Researcher: The target is antibiotic biosynthesis monooxygenase: MIKVLIERVIAEGLEVPYEAAARNILQRAIQSPGYLFGESFIDMQRPNYRFVIVTWQNYHSWERWEQSPERRECLDAFAPLLLEEEKITLLEPL

The starting nanobody, numbered sequentially along its chain, is: QVQLVESGGGLVQAGGSLRLSCTASGYTSNISSMAWYRQAPGKERELVAAITSSGIIIYADSVKGRFTISRDNTKNTVSLQMDSLKPEDTAVYYCNAFVWSSNGYGYRIFWGQGTQVTVSS

The two are predicted to dock like this:
């Protein structure tokens, strides 16, 4: 089991379209083998800073999703909303 | 590996028009979306308009009906026609491109150096 921390910086004023796009990518990820759980967070002081923590069965399951045409299609939908590249951090239990 | 060059900025009177152009060069085969952002002094950079590789278009509410984004994929050029310009449109306008890596995963976001648009009253 691994956790993937995804940090996104969204263009100011685009929170509604971002949230719609973020729901879509989550719905597609749920269908992927090895998906376990996901949570979304917002920085309490900076609403355009968004965080997602996703739990995957193992690194291979995450890697398959990361490289999938499905994820790529979802990212096309919110690429114009991003001010910088997503920061992705892979975590394993202590 | 992708360079973006903006042109077409300048000084214009309120109610006037400008056309911005941005041309991508280098490794351009994997460009997904292209966009125009702007940043006024003391403000955060904001999206103005974007066009995806599938042709979906997004406008900021403040420019909708006045600005038109278009894209020429054969020239890797994105343009912004700006009509009915207002003093509030004064900013540095930046072109941006979302580019997939050649191996089908990963991406980069590239920015131009910006072009100044000044709208006088």
């Amino acid at each position: 089991m691994i956790k993937v921390l995804i940090e996104r910086v969204i263009a100011e004023g685009l929170e509604v379209p971002y949230e719609a796009a973020a729901r879509n990518i989550l719905q597609r990820a749920i269908q992927s083998p090895g998906y376990l759980f996901g949570e979304s967070f917002i920085d309490m002081q900076r609403p355009n800073y968004r965080f997602v923590i996703v739990t995957w069965q193992n690194y291979h399951s995450w890697e398959r999703w990361e490289q999938s045409p499905e994820r790529r299609e979802c990212l096309d939908a919110f690429a114009p909303l991003l001010l910088e590249e997503e920061k992705i951090t892979l975590l394993e239990p202590l | 590996q992708v360079q973006l060059v903006e042109s077409g900025g300048g000084l214009v009177q309120a109610g006037g028009s400008l056309r911005l152009s941005c041309t991508a060069s280098g490794y351009t085969s994997n460009i997904s979306s292209m966009a125009w952002y702007r940043q006024a002094p003391g403000k955060e950079r904001e999206l103005v308009a974007a066009i995806t590789s599938s042709g979906i278009i997004i406008y900021a509410d403040s420019v909708k009906g006045r600005f038109t984004i278009s894209r020429d994929n054969t020239k890797n050029t994105v343009s912004l026609q700006m009509d009915s310009l207002k003093p509030e449109d004064t900013a540095v306008y930046y072109c941006n491109a979302f580019v997939w890596s050649s191996n089908g995963y990963g991406y980069r976001i590239f920015w131009g150096q910006g072009t100044q648009v000044t709208v006088s009253s």

Modeller: All structures and binding changes here are computed predictions, unconfirmed by measurement.

Researcher: What does S to R at position 53, in CDR2, do?

Modeller: Predicted binding is greatly improved, and this becomes the working design. The serine only grazes target D76, while the arginine lies near target R72, a like charge that should repel it. Binder Y105 gains contact with target E66 and a hydrogen bond to Q67, and binder Y107 loses target L75. These contacts don't clearly explain so large a gain.

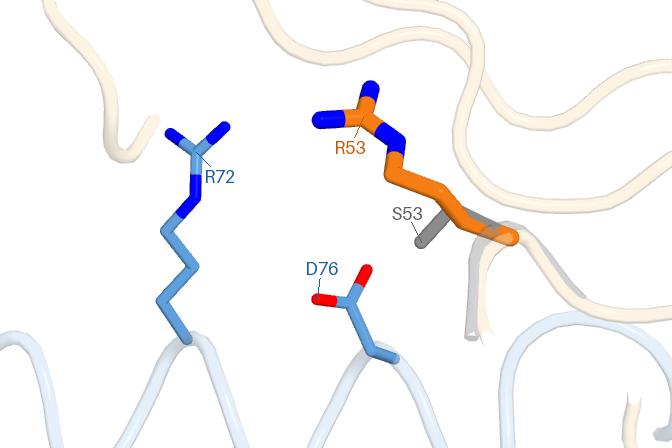
S to R at position 53 near target R72 and D76, with the old side chain gray, the new one orange and target residues blue. Each close-up shows one of several predicted models, with close polar atoms joined by dashes; only those that persist from model to model count as bonds in the text.

Researcher: And R to K at position 108, in CDR3?

Modeller: Predicted binding is essentially unchanged, so the working design stays. Both side chains are positive, and each only brushes target E85.

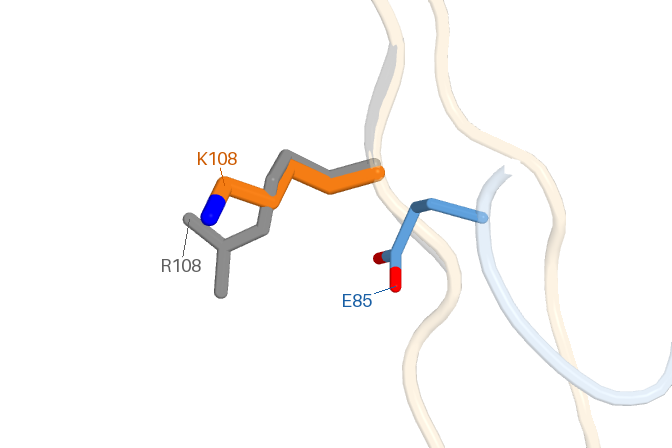
R to K at position 108, beside target E85.

Researcher: How about G to L at position 104, in the same loop?

Modeller: The calculation disfavors it. Glycine's backbone hydrogen bond to target R72 gives way to leucine resting against that residue, and binder Y105 loses its hold on target E66 and Q67. Glycine may permit a loop shape that leucine strains.

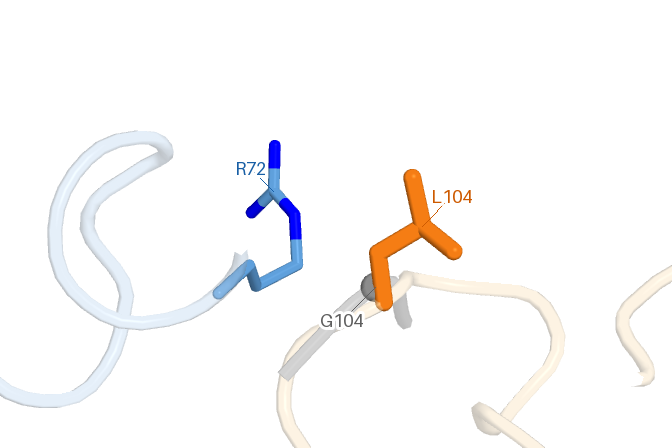
G to L at position 104, beside target R72.

Researcher: What happens with S to I at position 33, in CDR1?

Modeller: This candidate is far less likely to bind, by the model. Serine sits against target P80, but with isoleucine the nanobody cannot be placed reliably. A larger, branched side chain probably lacks room there.

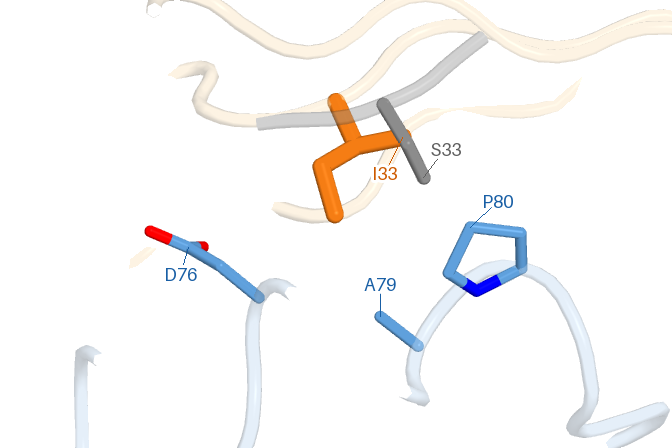
S to I at position 33, with target D76, A79 and P80.

Researcher: Suppose we combine S to E at position 33, T to N at 52, F to L at 98 and Y to F at 107?

Modeller: Predicted binding is sharply reduced, and no dependable complex emerges. In the working design, binder S33 and T52 meet target P80, F98 covers target A79, and Y107 hydrogen-bonds to target E86. Phenylalanine lacks tyrosine's hydroxyl, but no single mutation can be blamed.

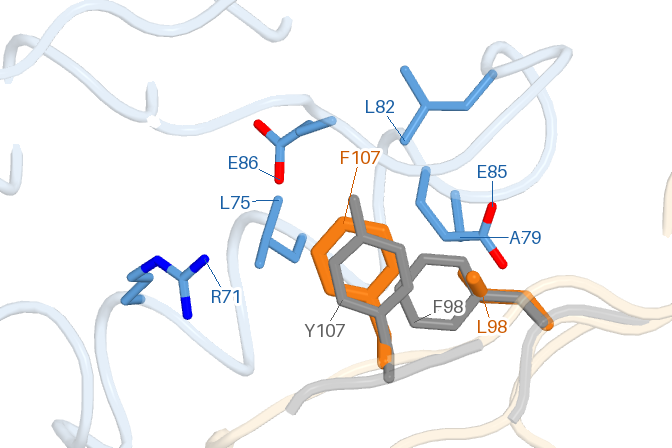
Y to F at position 107 and F to L at 98, laid onto the earlier pose, with target A79, E85 and E86.

Researcher: What about S to R at position 32, F to L at 98, W to T at 100 and Y to I at 105?

Modeller: The calculation strongly disfavors this set, leaving its placement uncertain. Binder S32 and W100 normally hydrogen-bond to target D76, and the tryptophan also lies across target R72 and L75. Removing three aromatic side chains plausibly strips away too much contact surface, though their separate effects are unknown.

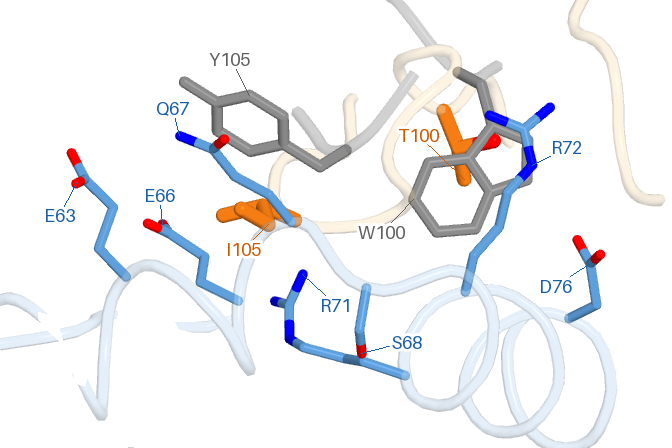
Y to I at position 105 and W to T at 100, laid onto the earlier pose, with target Q67, R72 and D76.

Researcher: And Y to R at position 105, in CDR3, alone?

Modeller: Predicted binding is reduced. Arginine still touches target Q67 but gives up tyrosine's hydrogen bond to it and the contact with target E66. It forms a salt bridge with target E63, and binder R53 gains one with target D76. Exposed charge pairs compete with water, so they may not repay the loss of the ring.

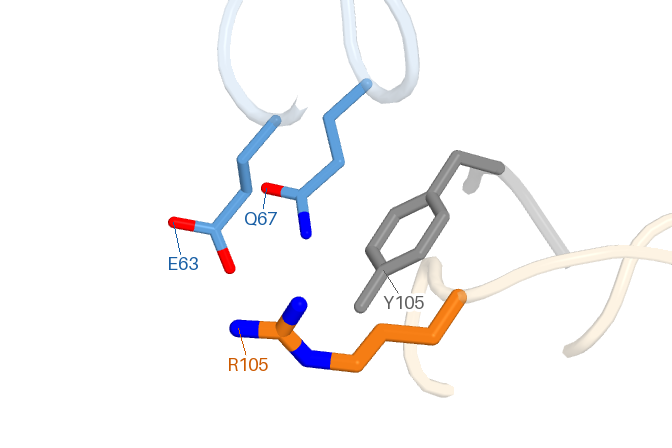
Y to R at position 105, with the old binder laid onto the new pose, near target E63 and Q67.

Researcher: How does F to Y at position 98, in CDR3, fare?

Modeller: By the model, it is much less likely to bind. Either ring touches target A79, but binder Y107 loses a hydrogen bond to target E86. The added hydroxyl may crowd a snug, nonpolar spot and shift neighbouring residues.

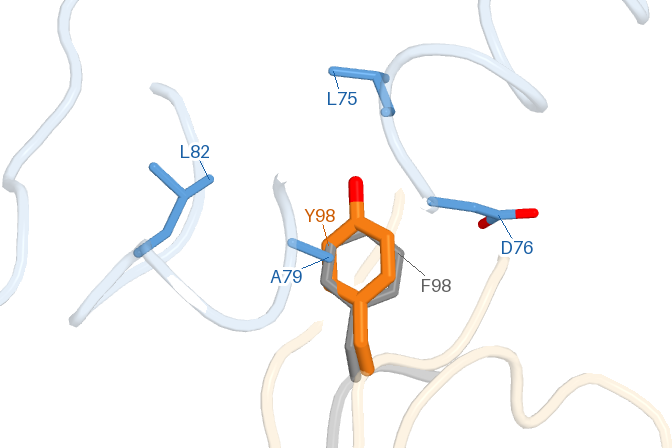
F to Y at position 98, with target L75, A79 and L82.

Researcher: Take T to S at position 52, I to M at 58, G to A at 104 and R to K at 108 together.

Modeller: Predicted binding is heavily reduced. Binder positions 52 and 33 let go of target P80, and position 58 moves from it to target L81. Alanine at 104 loses the backbone bond to target R72, and binder Y105 its bond to target Q67. Binder Y107 regains target L75, but the looser fit around P80 and R72 may outweigh that.

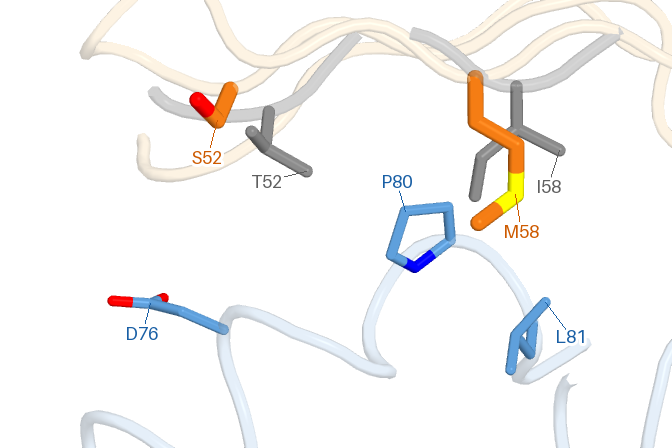
I to M at position 58 and T to S at 52, with target D76, P80 and L81.

Researcher: What of R to K at position 53, I to T at 56, S to P at 102 and R to K at 108?

Modeller: Predicted binding is improved, and all four carry into the new working design. Where arginine sat near target R72, binder K53 lies against target D76 and forms a salt bridge. Binder positions 56 and 102 make no lasting contact before or after, 108 still skims target E85, and binder Y105 loses target E66 and its bond to Q67. Better charge pairing is a plausible cause, but proline could also stiffen CDR3, and the credit cannot be assigned.

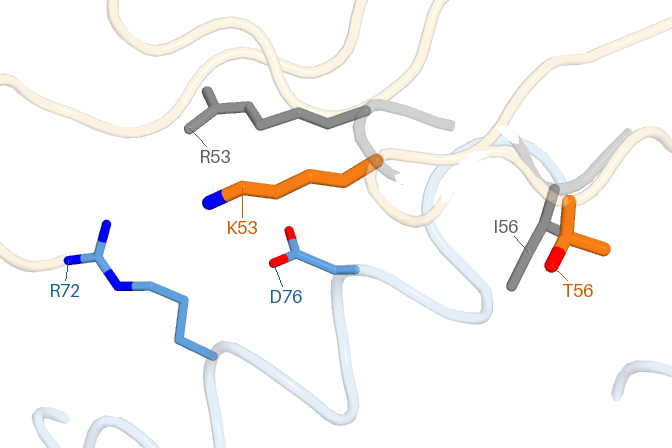
R to K at position 53 and I to T at 56, with target R72 and D76.

Researcher: From there, what does Y to I at position 107 do?

Modeller: It is strongly disfavored by the calculation. Tyrosine lies along target E85 and E86 and hydrogen-bonds to E86, including its backbone. Isoleucine cannot make those side-chain bonds and hardly reaches target A79 and E85. Binder K108 gains a salt bridge with target E85, but binder K53 loses its own with target D76.

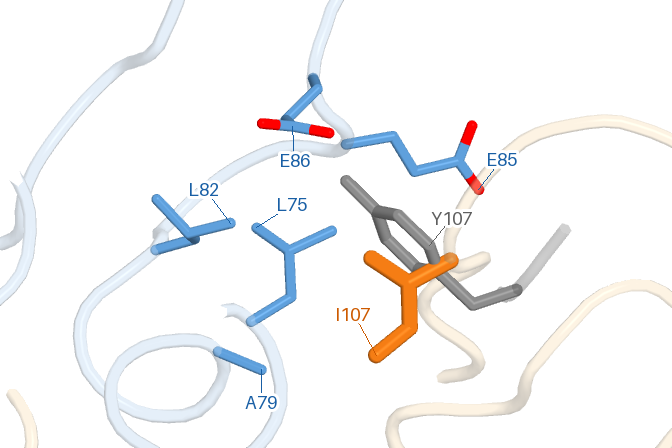
Y to I at position 107, with target A79, E85 and E86.

Researcher: And S to N at position 32, F to V at 98, Y to K at 107 and I to L at 109?

Modeller: The model makes this candidate far less likely to bind and finds no trustworthy arrangement. Binder I109 normally nestles against target L82, E84 and E85, with a backbone hydrogen bond to E85. Changing it along with the residues that meet target D76, A79 and E86 obscures which mutation matters.

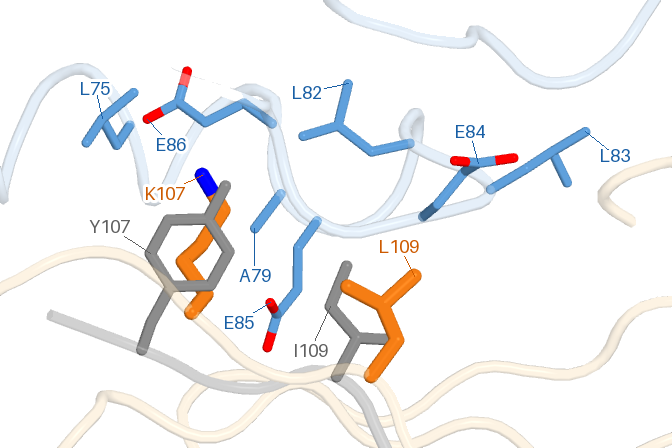
Y to K at position 107 and I to L at 109, with target L82, E84, E85 and E86.

Researcher: How does F to Y at position 98 behave in this working design?

Modeller: Again, predicted binding is greatly reduced. The ring keeps target A79 and binder K108 settles against target E85, but binder K53 separates from target D76. A loss in both backgrounds suggests the hydroxyl itself fits poorly.

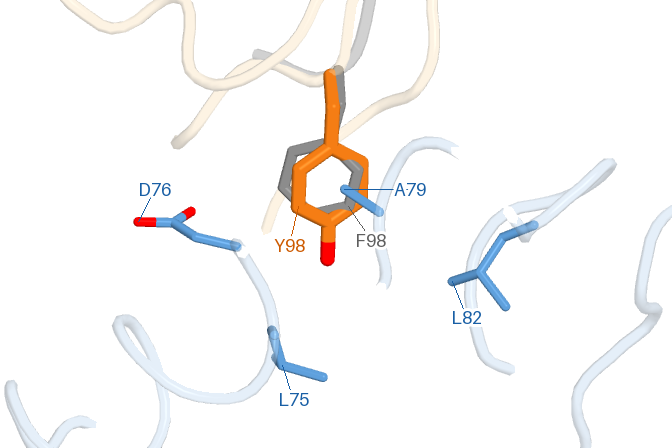
F to Y at position 98, with target L75, D76, A79 and L82.

Researcher: What about S to N at position 32, I to M at 58, F to S at 98 and Y to G at 107?

Modeller: The calculation weighs heavily against it and yields no reliable binding geometry. Binder I58 has only slight contact with target P80 and L81 to lose, whereas S32 bonds to target D76. Removing the rings over target A79 and E86 probably leaves gaps, though this candidate isolates nothing.

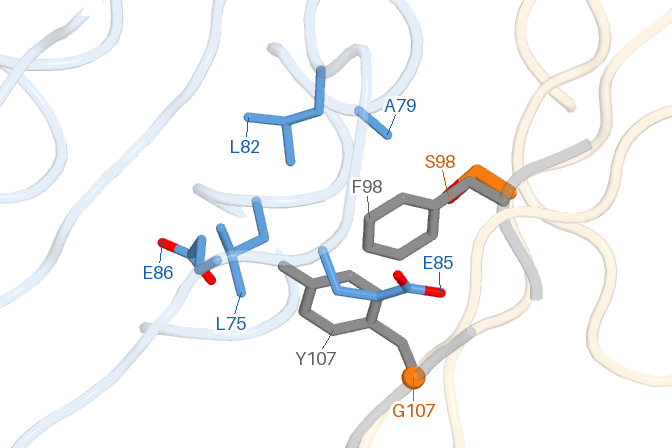
Y to G at position 107 and F to S at 98, laid onto the earlier pose, with target A79, E85 and E86.

Researcher: And Y to K at position 107 by itself?

Modeller: Predicted binding is much reduced. Despite the acidic neighbours, lysine only glances off target L75 and E85 and loses tyrosine's bonds to E86. Binder K53 and W100 also lose close contact with target D76. Together with the isoleucine result, this suggests the site needs tyrosine's shape and hydrogen bonding more than charge or hydrophobicity alone.

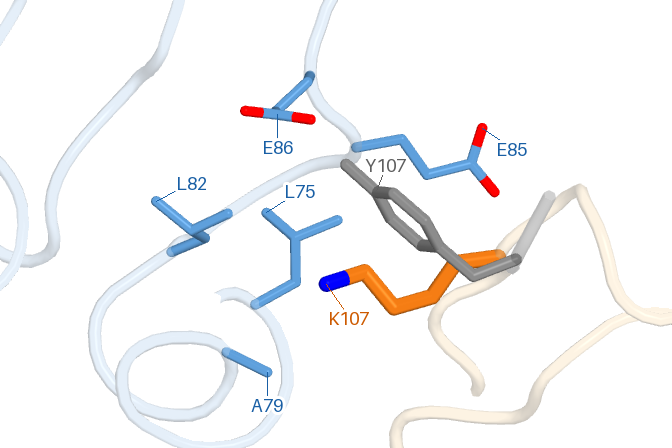
Y to K at position 107, with target L75, E85 and E86.

Researcher: What does Y to W at position 105 give?

Modeller: Predicted binding is about unchanged, so the working design stays. Tryptophan keeps target Q67 and adds E66, while binder K53 loses its salt bridge with target D76. Another aromatic ring seems acceptable here, and that bridge may not be essential.

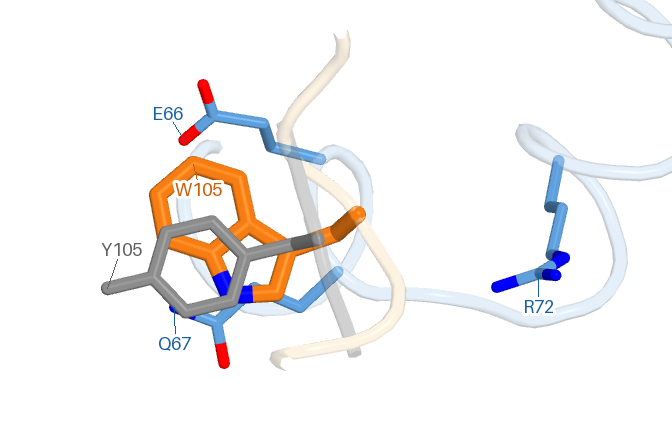
Y to W at position 105, with target E66, Q67 and R72.

Researcher: Which design is best overall?

Modeller: The one with K53, T56, P102 and K108. Its predicted binding is greatly improved over the start, and its interface is modelled confidently: QVQLVESGGGLVQAGGSLRLSCTASGYTSNISSMAWYRQAPGKERELVAAITKSGTIIYADSVKGRFTISRDNTKNTVSLQMDSLKPEDTAVYYCNAFVWSPNGYGYKIFWGQGTQVTVSS

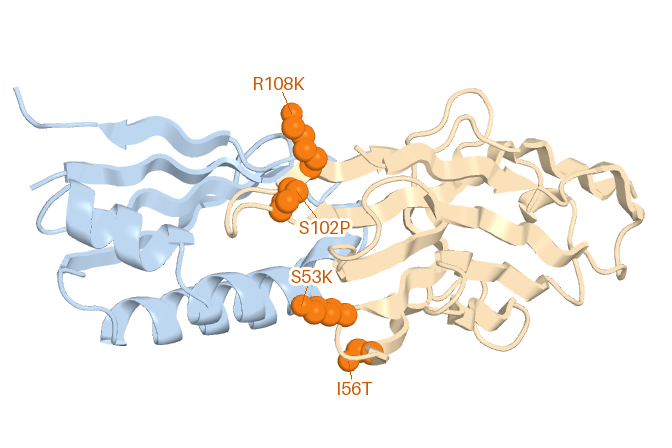
The final complex, target pale blue and binder pale orange, with side chains that differ from the start as orange spheres.

Researcher: What does this target want from a binder?

Modeller: The predictions favor an aromatic CDR3: phenylalanine at 98 over target A79, tyrosine at 107 bonding to target E86, and tyrosine or tryptophan at 105 against target Q67. They also favor small serine at 33 beside target P80, glycine at 104 by target R72, and a positive side chain at 53 near target D76.

Binder S32 and W100 bond to target D76, T52 meets target P80, and I109 lines target L82, E84 and E85, though none is changed alone. Framework Y37, L47 and W111, never varied, add contact around target A11, L14 and L83.

The calculations argue against bulk at 33 or 104, a hydroxyl at 98, and trading the rings at 105 or 107 for positive charges simply because the target is acidic nearby.